# A minibinder against creatinine amidohydrolase

Target sequence: MTGNDELRLTRRTWPEARALFGPDLVAIVPVGSTEPHGPHLPLDVDVTIADAQAMRAAELLVEQGVSAIVLPPVNYGVTFFTDGFEGRVTLRPGTLWAVLEDLVDSLSEQGVRRVVLCNAHLEPGHIKVLRGIAKDYAEPRAEKAVVVFPDNTRRRWAGTLGAEFQSGDCHAGQYETSIVLAADPGGVRAEAQKSLPSVQVDLVEKMQAGAQSFREVGAVDAYCGDPAAATAAEGRELIDALAEMVCVTVRERWPDLFERAAESNR

Starting binder: RRERYEELMSQLEAAAASGNLRRDLFFIADDVMSDAQKEFYDFLDQFFFDDDDDDDDDDDDDDDERFVEFLADFAERFFLDD

The two are predicted to dock like this:
């Protein structure tokens, strides 16, 4: 717990935050949801994954001499597709936009100029809001941070996350279950996880044909993919891949930050 | 109801003139969602799914124009044709 407290904004006092905040800081906002993820995973999987990804990315940035801090996660997202499964808590798209806008603008007012949206929830409407924020905040403006959104659904990054993820039949499957086994193993209902069959519903194809919920596509237990095949070892590899995506995005957008860090390490 | 349709169309016109079109469209979608509930959910999710394009840096005015057209078409269908 205390080992990585330095990377968490909420573990800092306000004078420590004042000393940290400035144009060279990379502030990482984990973005998740509260969403059914099969009978084997808790409702906060997207929060767990977003936070694990963000924390690992912050570690890697600091190791390279880049100042980074992780904000408390956004625990609610836009989640219409799990309609019909208890525990779902959705925001409207404009509500999510307003939350993110307020977070970014609050940081901007205190001198933060570089924000990363580190998301784990893959519903199209949720992604569209994040992309929209990043587009509106793409260019430097006086008194406003620039926002980047490393988007693991893009082909460049999806190819690094395994076959199940690339197939699209990955909700609470091997991909997500592996990450949770690595990041929060106590949350996994092990007996359920090991006994669940592989479920392939061709989710992307069915959504293209107009399906609007997991029930409609035949994912009657709020998952698809192969959770029984998940391992913590794969989860650690996936967290590293997701963190690498974040670090590459930061480097490509702000290469000068890494040049200055290299000079300071003399 | 026609009054709601006219309010929505007025919001879309104001958004187009505002300089904050993309932002305002998400808030307008929230207002439509409040009025239309289940039926709007179905169309909104489909629109966002169909509008997902991994072709380079697709942040041009075409995306916002498609969003405007989607909201206007839905409003005409839901509030006028009922």
């Amino acid at each position: 717990m205390t080992g990585n407290d330095e990377l968490r904004l909420t573990r800092r006092t306000w004078p420590e935050a004042r000393a940290l905040f400035g144009p060279d800081l990379v502030a990482i906002v984990p973005v998740g949801s509260t969403e059914p993820h099969g009978p084997h995973l808790p409702l906060d999987v997207d929060v767990t994954i977003a936070d694990a990804q963000a924390m690992r990315a912050a570690e890697l940035l600091v190791e390279q001499g880049v100042s980074a801090i992780v904000l408390p996660p956004v625990n609610y997202g836009v989640t219409f597709f799990t309609d019909g499964f208890e525990g779902r808590v959705t925001l409207r798209p404009g509500t999510l936009w307003a939350v993110l806008e307020d977070l970014v603008d609050s940081l901007s007012e205190q001198g933060v100029r570089r924000v990363v949206l580190c998301n784990a929830h893959l519903e199209p409407g949720h992604i569209k809001v994040l992309r929209g924020i990043a587009k509106d905040y793409a260019e430097p403006r006086a008194e406003k941070a620039v926002v980047v959104f490393p988007d693991n659904t893009r082909r460049r990054w999806a190819g690094t996350l395994g076959a199940e993820f690339q197939s699209g039949d990955c909700h609470a499957g091997q991909y997500e279950t592996s990450i949770v086994l690595a990041a929060d193993p106590g949350g996994v209902r092990a007996e359920a996880q090991k006994s669940l069959p592989s479920v392939q519903v061709d989710l992307v194809e069915k959504m293209q044909a107009g399906a609007q919920s997991f029930r409609e596509v035949g994912a009657v237990d709020a998952y698809c993919g192969d959770p029984a095949a998940a391992t913590a070892a794969e989860g650690r590899e996936l967290i590293d891949a997701l963190a690498e995506m974040v670090c590459v995005t930061v480097r490509e957008r702000w290469p000068d930050l890494f040049e200055r860090a290299a000079e300071s390490n003399r | 109801r026609r009054e709601r349709y006219e309010e929505l169309m007025s919001q879309l016109e104001a958004a187009a003139a505002s300089g904050n079109l993309r932002r305002d469209l998400f808030f307008i979608a929230d207002d439509v969602m409040s009025d239309a509930q289940k039926e709007f959910y179905d169309f909104l999710d489909q629109f966002f799914f169909d509008d997902d394009d991994d072709d380079d840096d697709d942040d041009d005015d075409d995306d916002d124009e498609r969003f405007v057209e989607f909201l206007a078409d839905f409003a005409e269908r839901f509030f006028l044709d009922d």

All structures and effects on binding described here are computational predictions, not measurements.

## Helices 2 and 3 of the binder

The first variant combines D30L, F43A, F49L and D51N. D30 forms a salt bridge with target R92 and hydrogen bonds with target G94 and T95. F49 rests on target P124, V204, M207 and Q208, D51 pairs with target K128, and F43 has no regular partner. Predicted affinity worsens, and the binder no longer has a reliable placement. Leucine cannot make the hydrogen bonds of D30, a plausible cause, though any of the replacements could contribute.

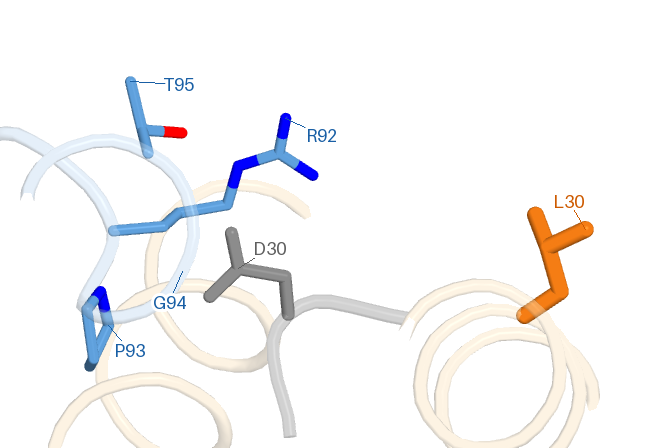
D30L, laid onto the earlier pose beside target R92, G94 and T95, with the old side chain gray, the new one orange and target residues blue. Throughout, dashed lines are the polar contacts of just the one model drawn; the text counts only contacts that most of the models share.

Next, the starting binder is altered by D30N, at the same polar site, and D52L, where the aspartate pairs with target R131. Its modelled grip tightens, and this variant becomes the current lead. N30 loses the salt bridge but still hydrogen bonds to target G94 and T95, while L52 lies against target P124 and K128. Proline and the stem of lysine offer greasy surface that probably suits leucine, although neither replacement is tested alone.

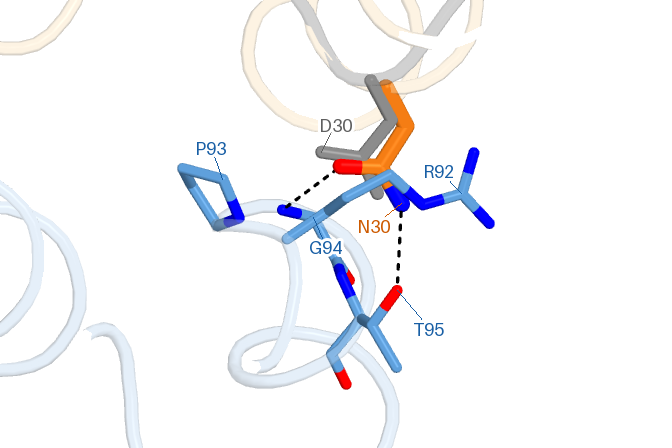
D30N beside target R92, P93, G94 and T95.

Y41F and D53W follow. Y41 leans on target F80, and the backbone of D53 hydrogen bonds to target R154. The predicted verdict is essentially unchanged binding, so the lead stays. F41 touches target V78 and F80, and W53 reaches target T153, F165 and G168. Other contacts shift, including the loss of the bond from Q46 to target M207, so gains may simply offset losses.

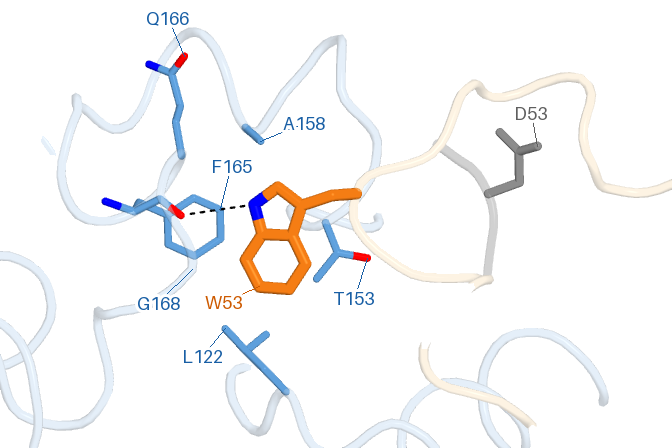
D53W near target T153, F165 and G168, with the old binder laid onto the new pose.

## Around target R92 and W97

N30D restores the aspartate beside target G94 and T95, while S34P replaces a serine that hydrogen bonds to target R92. The pair is predicted to hinder binding severely, leaving no dependable pose, and is dropped. Since the starting binder accommodates D30, I suspect the proline, which lacks a backbone NH and tends to distort a helix.

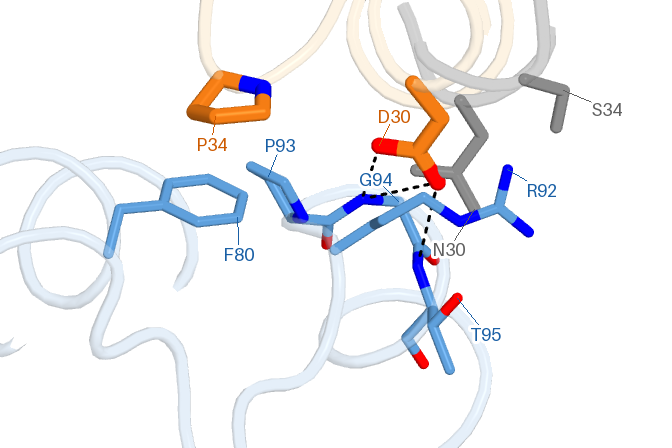
N30D and S34P near target F80, R92, G94 and T95.

Now take F27N with M33F. F27 covers target G94, W97 and A98, and M33 sits against target F80, R92 and P93. This variant is expected to impair binding and is set aside. N27 makes no lasting contact, and F33 keeps target F80 and R92 but misses P93. Uncovering the nonpolar patch around the target tryptophan is a likely cost, though the rigid ring at 33 may also fit less well.

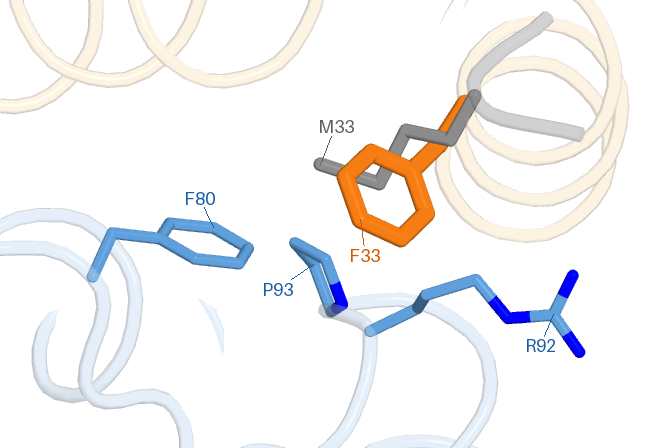
M33F beside target F80, R92 and P93.

## Helix 3 near target M207

Q46A and D53Q change residues that, in the starting complex, hydrogen bond to the backbone of target M207 and to target R154, respectively. The variant is computed to bind about as strongly as the current lead, which is retained. A46 has no regular partner, and Q53 only grazes target V204 and Q208. Both original hydrogen bonds therefore look dispensable.

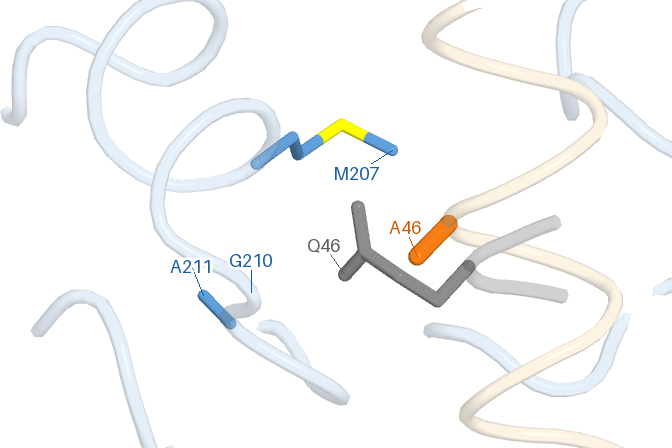
Q46A near target M207, G210 and A211.

## Between target W97 and Q212

R22H stands alone. R22 stretches across target W97, G132 and K135 and forms a salt bridge with target D136. Predicted affinity falls, so the arginine stays. H22 still touches target W97 and G132 but no longer reaches K135 or D136, and a new hydrogen bond from binder N20 to target D136 does not make up the difference. Histidine is shorter and mostly neutral, which suggests that this site wants reach and positive charge.

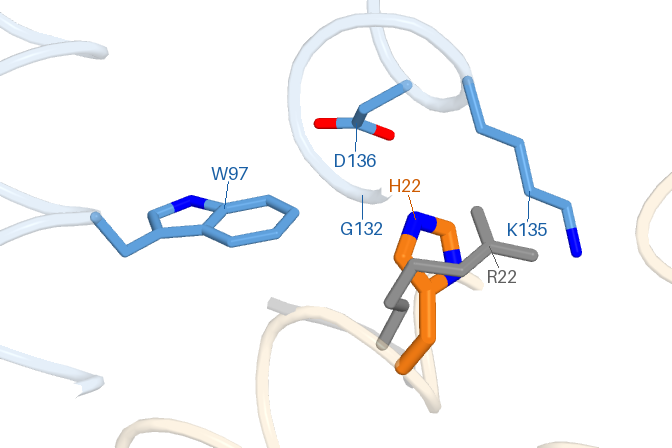
R22H among target W97, G132, K135 and D136.

On helix 3, the binder is altered by D42K and D45Q. D42 touches target Q212, while D45 lies on target F80, close to the like charge of target E123. The computed grip is firmer, and both replacements enter the lead. K42 contacts target Q212 and bonds to it through its own backbone, and Q45 hydrogen bonds to the same residue. Removing repulsion from target E123 while gaining a polar partner is a reasonable explanation, but credit belongs to the pair.

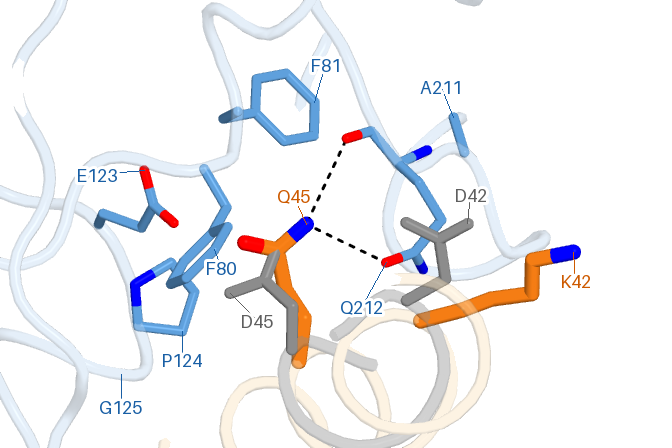
D45Q and D42K near target F80, E123 and Q212.

Back on helix 2, F26V replaces a ring nestled among target P93, W97, K128 and V129. The prediction is reduced binding, and F26 is kept. V26 touches target P93, G94 and W97 but falls short of K128 and V129, and binder L52 also loses touch with target K128. Valine is hydrophobic, but apparently too small to span this pocket.

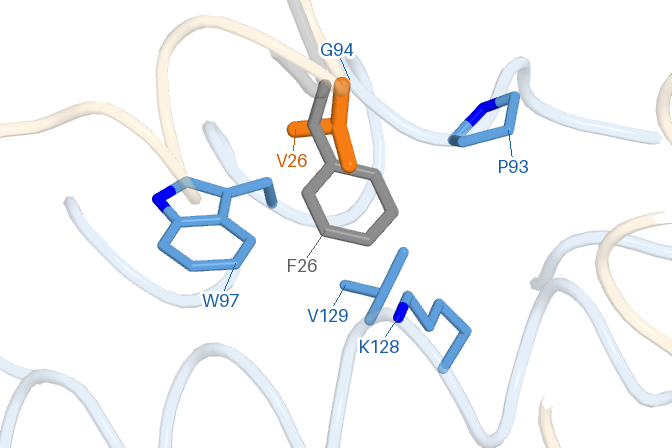
F26V among target P93, G94, W97, K128 and V129.

## Around target F80 and R92

Y41D comes with K42S. In the current lead, Y41 rests on target F80 and hydrogen bonds to target E123, and K42 lies against target Q212. The pair is roughly neutral for predicted binding and is not adopted. D41 merely brushes target Q212, while S42 stays in contact with it. Neither the ring at 41 nor the positive charge at 42 seems essential.

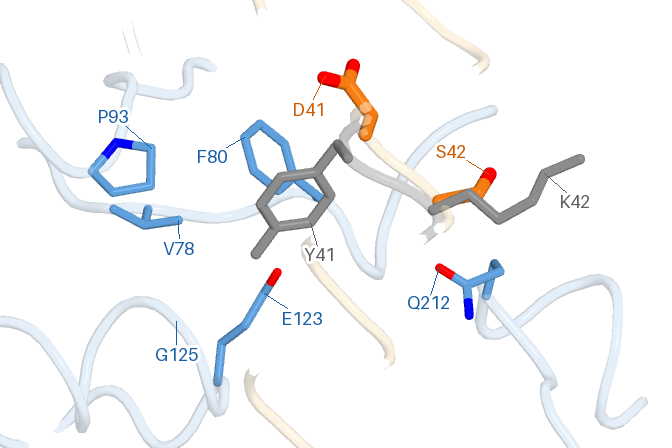
Y41D and K42S near target F80, E123 and Q212.

S34G removes the hydroxyl that hydrogen bonds to target R92. This single replacement is predicted to improve binding and joins the lead. G34 scarcely contacts target R92, and binder D55 loses its salt bridge to target R155, so the contacts do not explain the gain. Perhaps the absence of a side chain gives the target arginine room.

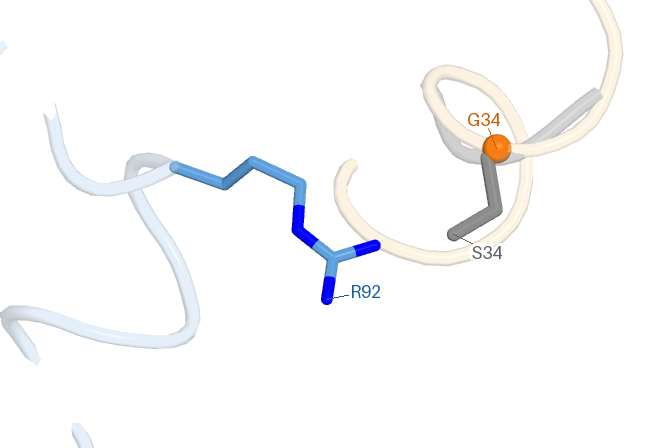
S34G beside target R92.

Y41R again replaces the tyrosine next to target F80 and E123, and D50E lengthens a residue with no regular partner. In the model, the variant binds about as well as the current lead, which stands. R41 keeps target F80 and pairs with target D83, but also approaches the positive target R88, so attraction and repulsion may cancel. E50 remains unengaged, and Q45 and Q46 lose hydrogen bonds to target Q212 and M207.

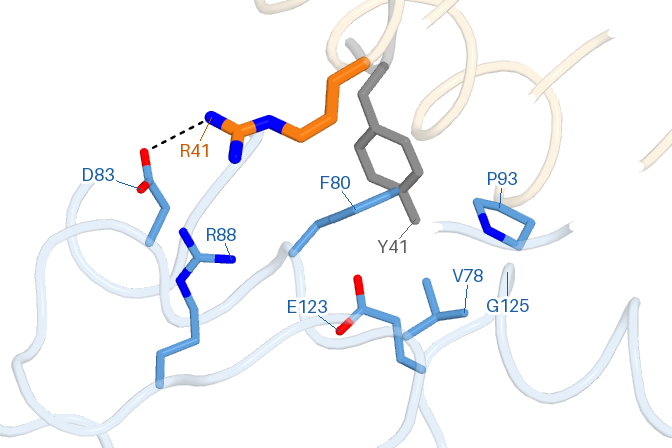
Y41R near target F80, D83, R88 and E123.

The next variant carries F27T, N30S, G34Q and D57W. F27 covers target G94, W97 and A98, N30 bonds to target R92, G94 and T95, G34 skims target R92, and D57 pairs with target R154. Predicted affinity drops sharply, and the variant is discarded. T27 hardly reaches target G94, and S30 loses the bond to target T95. Q34 now leans on target R92, and W57 touches target R154 without a salt bridge. Blame cannot be apportioned, but as with F27N, losing the ring at 27 accompanies weaker modelled binding.

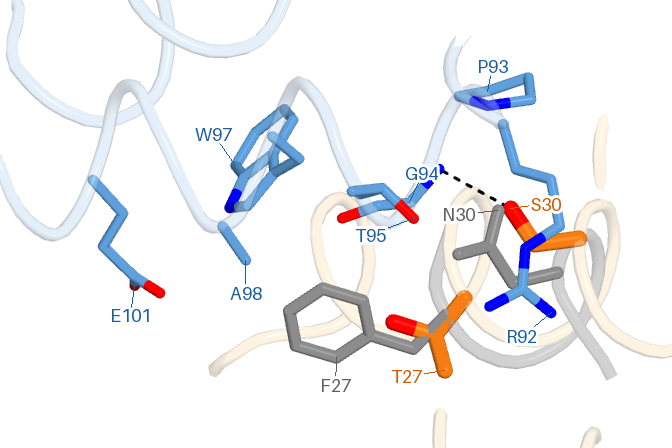
N30S and F27T near target R92, G94, T95, W97 and A98.

## Around target T95 and K128

N30D returns, now with D63E. N30 holds its hydrogen bonds around target G94 and T95, whereas D63 only just reaches target K128. The modelled grip tightens, and both replacements are carried forward. D30 adds a bond to the backbone of target T95, and E63 forms salt bridges with target K128 and K135. The longer glutamate probably reaches these lysines more easily, though either replacement could be responsible.

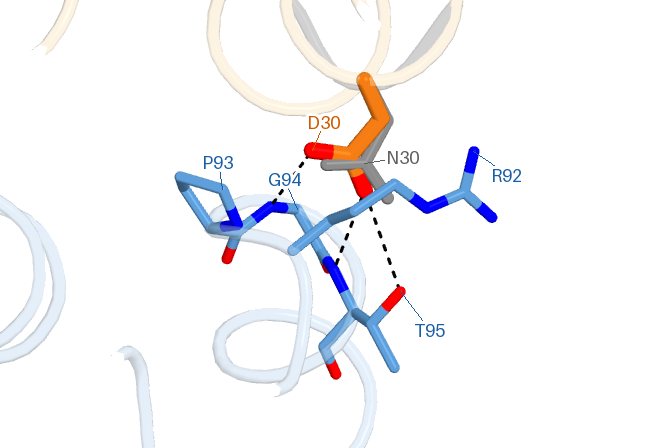
N30D beside target R92, P93, G94 and T95.

F26Y, V32I, Y41I and D51E arrive together. F26 fills the pocket between target P93, W97, K128 and V129, V32 has no regular partner, Y41 rests on target F80, and D51 pairs with target K128. The computed verdict is improved binding, and the set enters the lead. Y26 keeps a ring in the pocket and adds a hydrogen bond to the backbone of target K128. I32 remains unengaged, I41 touches target F80, and E51 lies along target K128 without the salt bridge. Binder D57 and D60 also gain contacts with target R154 and K135, respectively. The tyrosine hydroxyl is an appealing explanation, but it is not isolated.

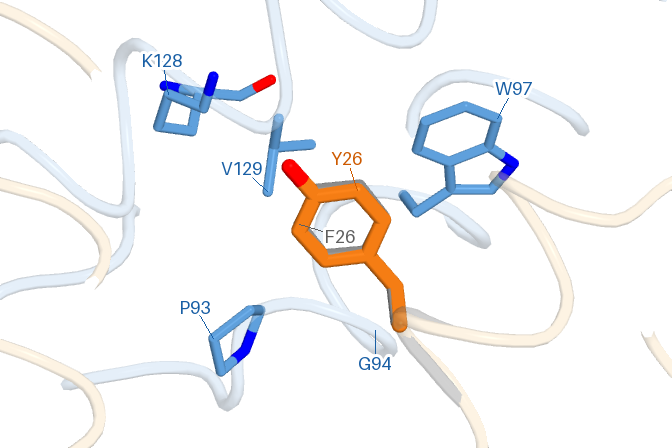
F26Y among target P93, W97, K128 and V129.

D30N is then paired with D82S. D30 has its salt bridge to target R92 and its bonds to target G94 and T95, while binder D82 makes no steady contact. Predicted binding hardly moves, and the lead is unchanged. N30 gives up the salt bridge and the bond to the target T95 backbone but keeps the other hydrogen bonds, and S82 stays unengaged. Aspartate and asparagine thus look nearly interchangeable here, which hints that D52L and D63E drove the earlier gains.

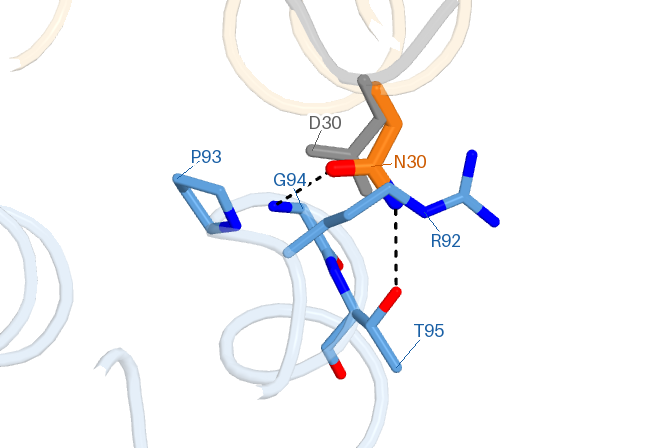
D30N next to target R92, G94 and T95.

## What the target wants from a binder

The best design carries F26Y, V32I, S34G, Y41I, D42K, D45Q, D51E, D52L and D63E. It is predicted to bind far better than the start, with a confidently modelled interface.

Final binder: RRERYEELMSQLEAAAASGNLRRDLYFIADDIMGDAQKEFIKFLQQFFFDELDDDDDDDDDDEDERFVEFLADFAERFFLDD

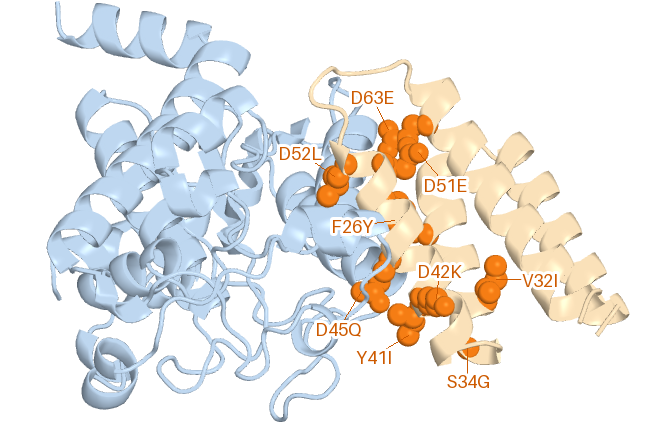
The final complex, with the target pale blue, the binder pale orange and side chains that differ from the start as orange spheres.

On binder helix 2, the predictions favor aromatic rings at 26 and 27 against target W97, flanked by arginines at 22 and 23 that pair with target D136 and E101. They favor aspartate or asparagine at 30 for hydrogen bonds to target G94 and T95, and glycine at 34.

On helix 3, the favored design covers target P124 with hydrophobic F48, F49 and L52, although none is varied alone, and places neutral glutamine at 45 near target E123 and Q212. Acidic residues at 57, 60 and 63 meet target R154, K135 and K128. Binder positions 41, 42, 46 and 53 appear tolerant.

The predictions argue against shortening the side chain at 22 or 26. On the less direct evidence of combined replacements, they also disfavor small polar residues at 27, leucine or serine at 30, and proline at 34.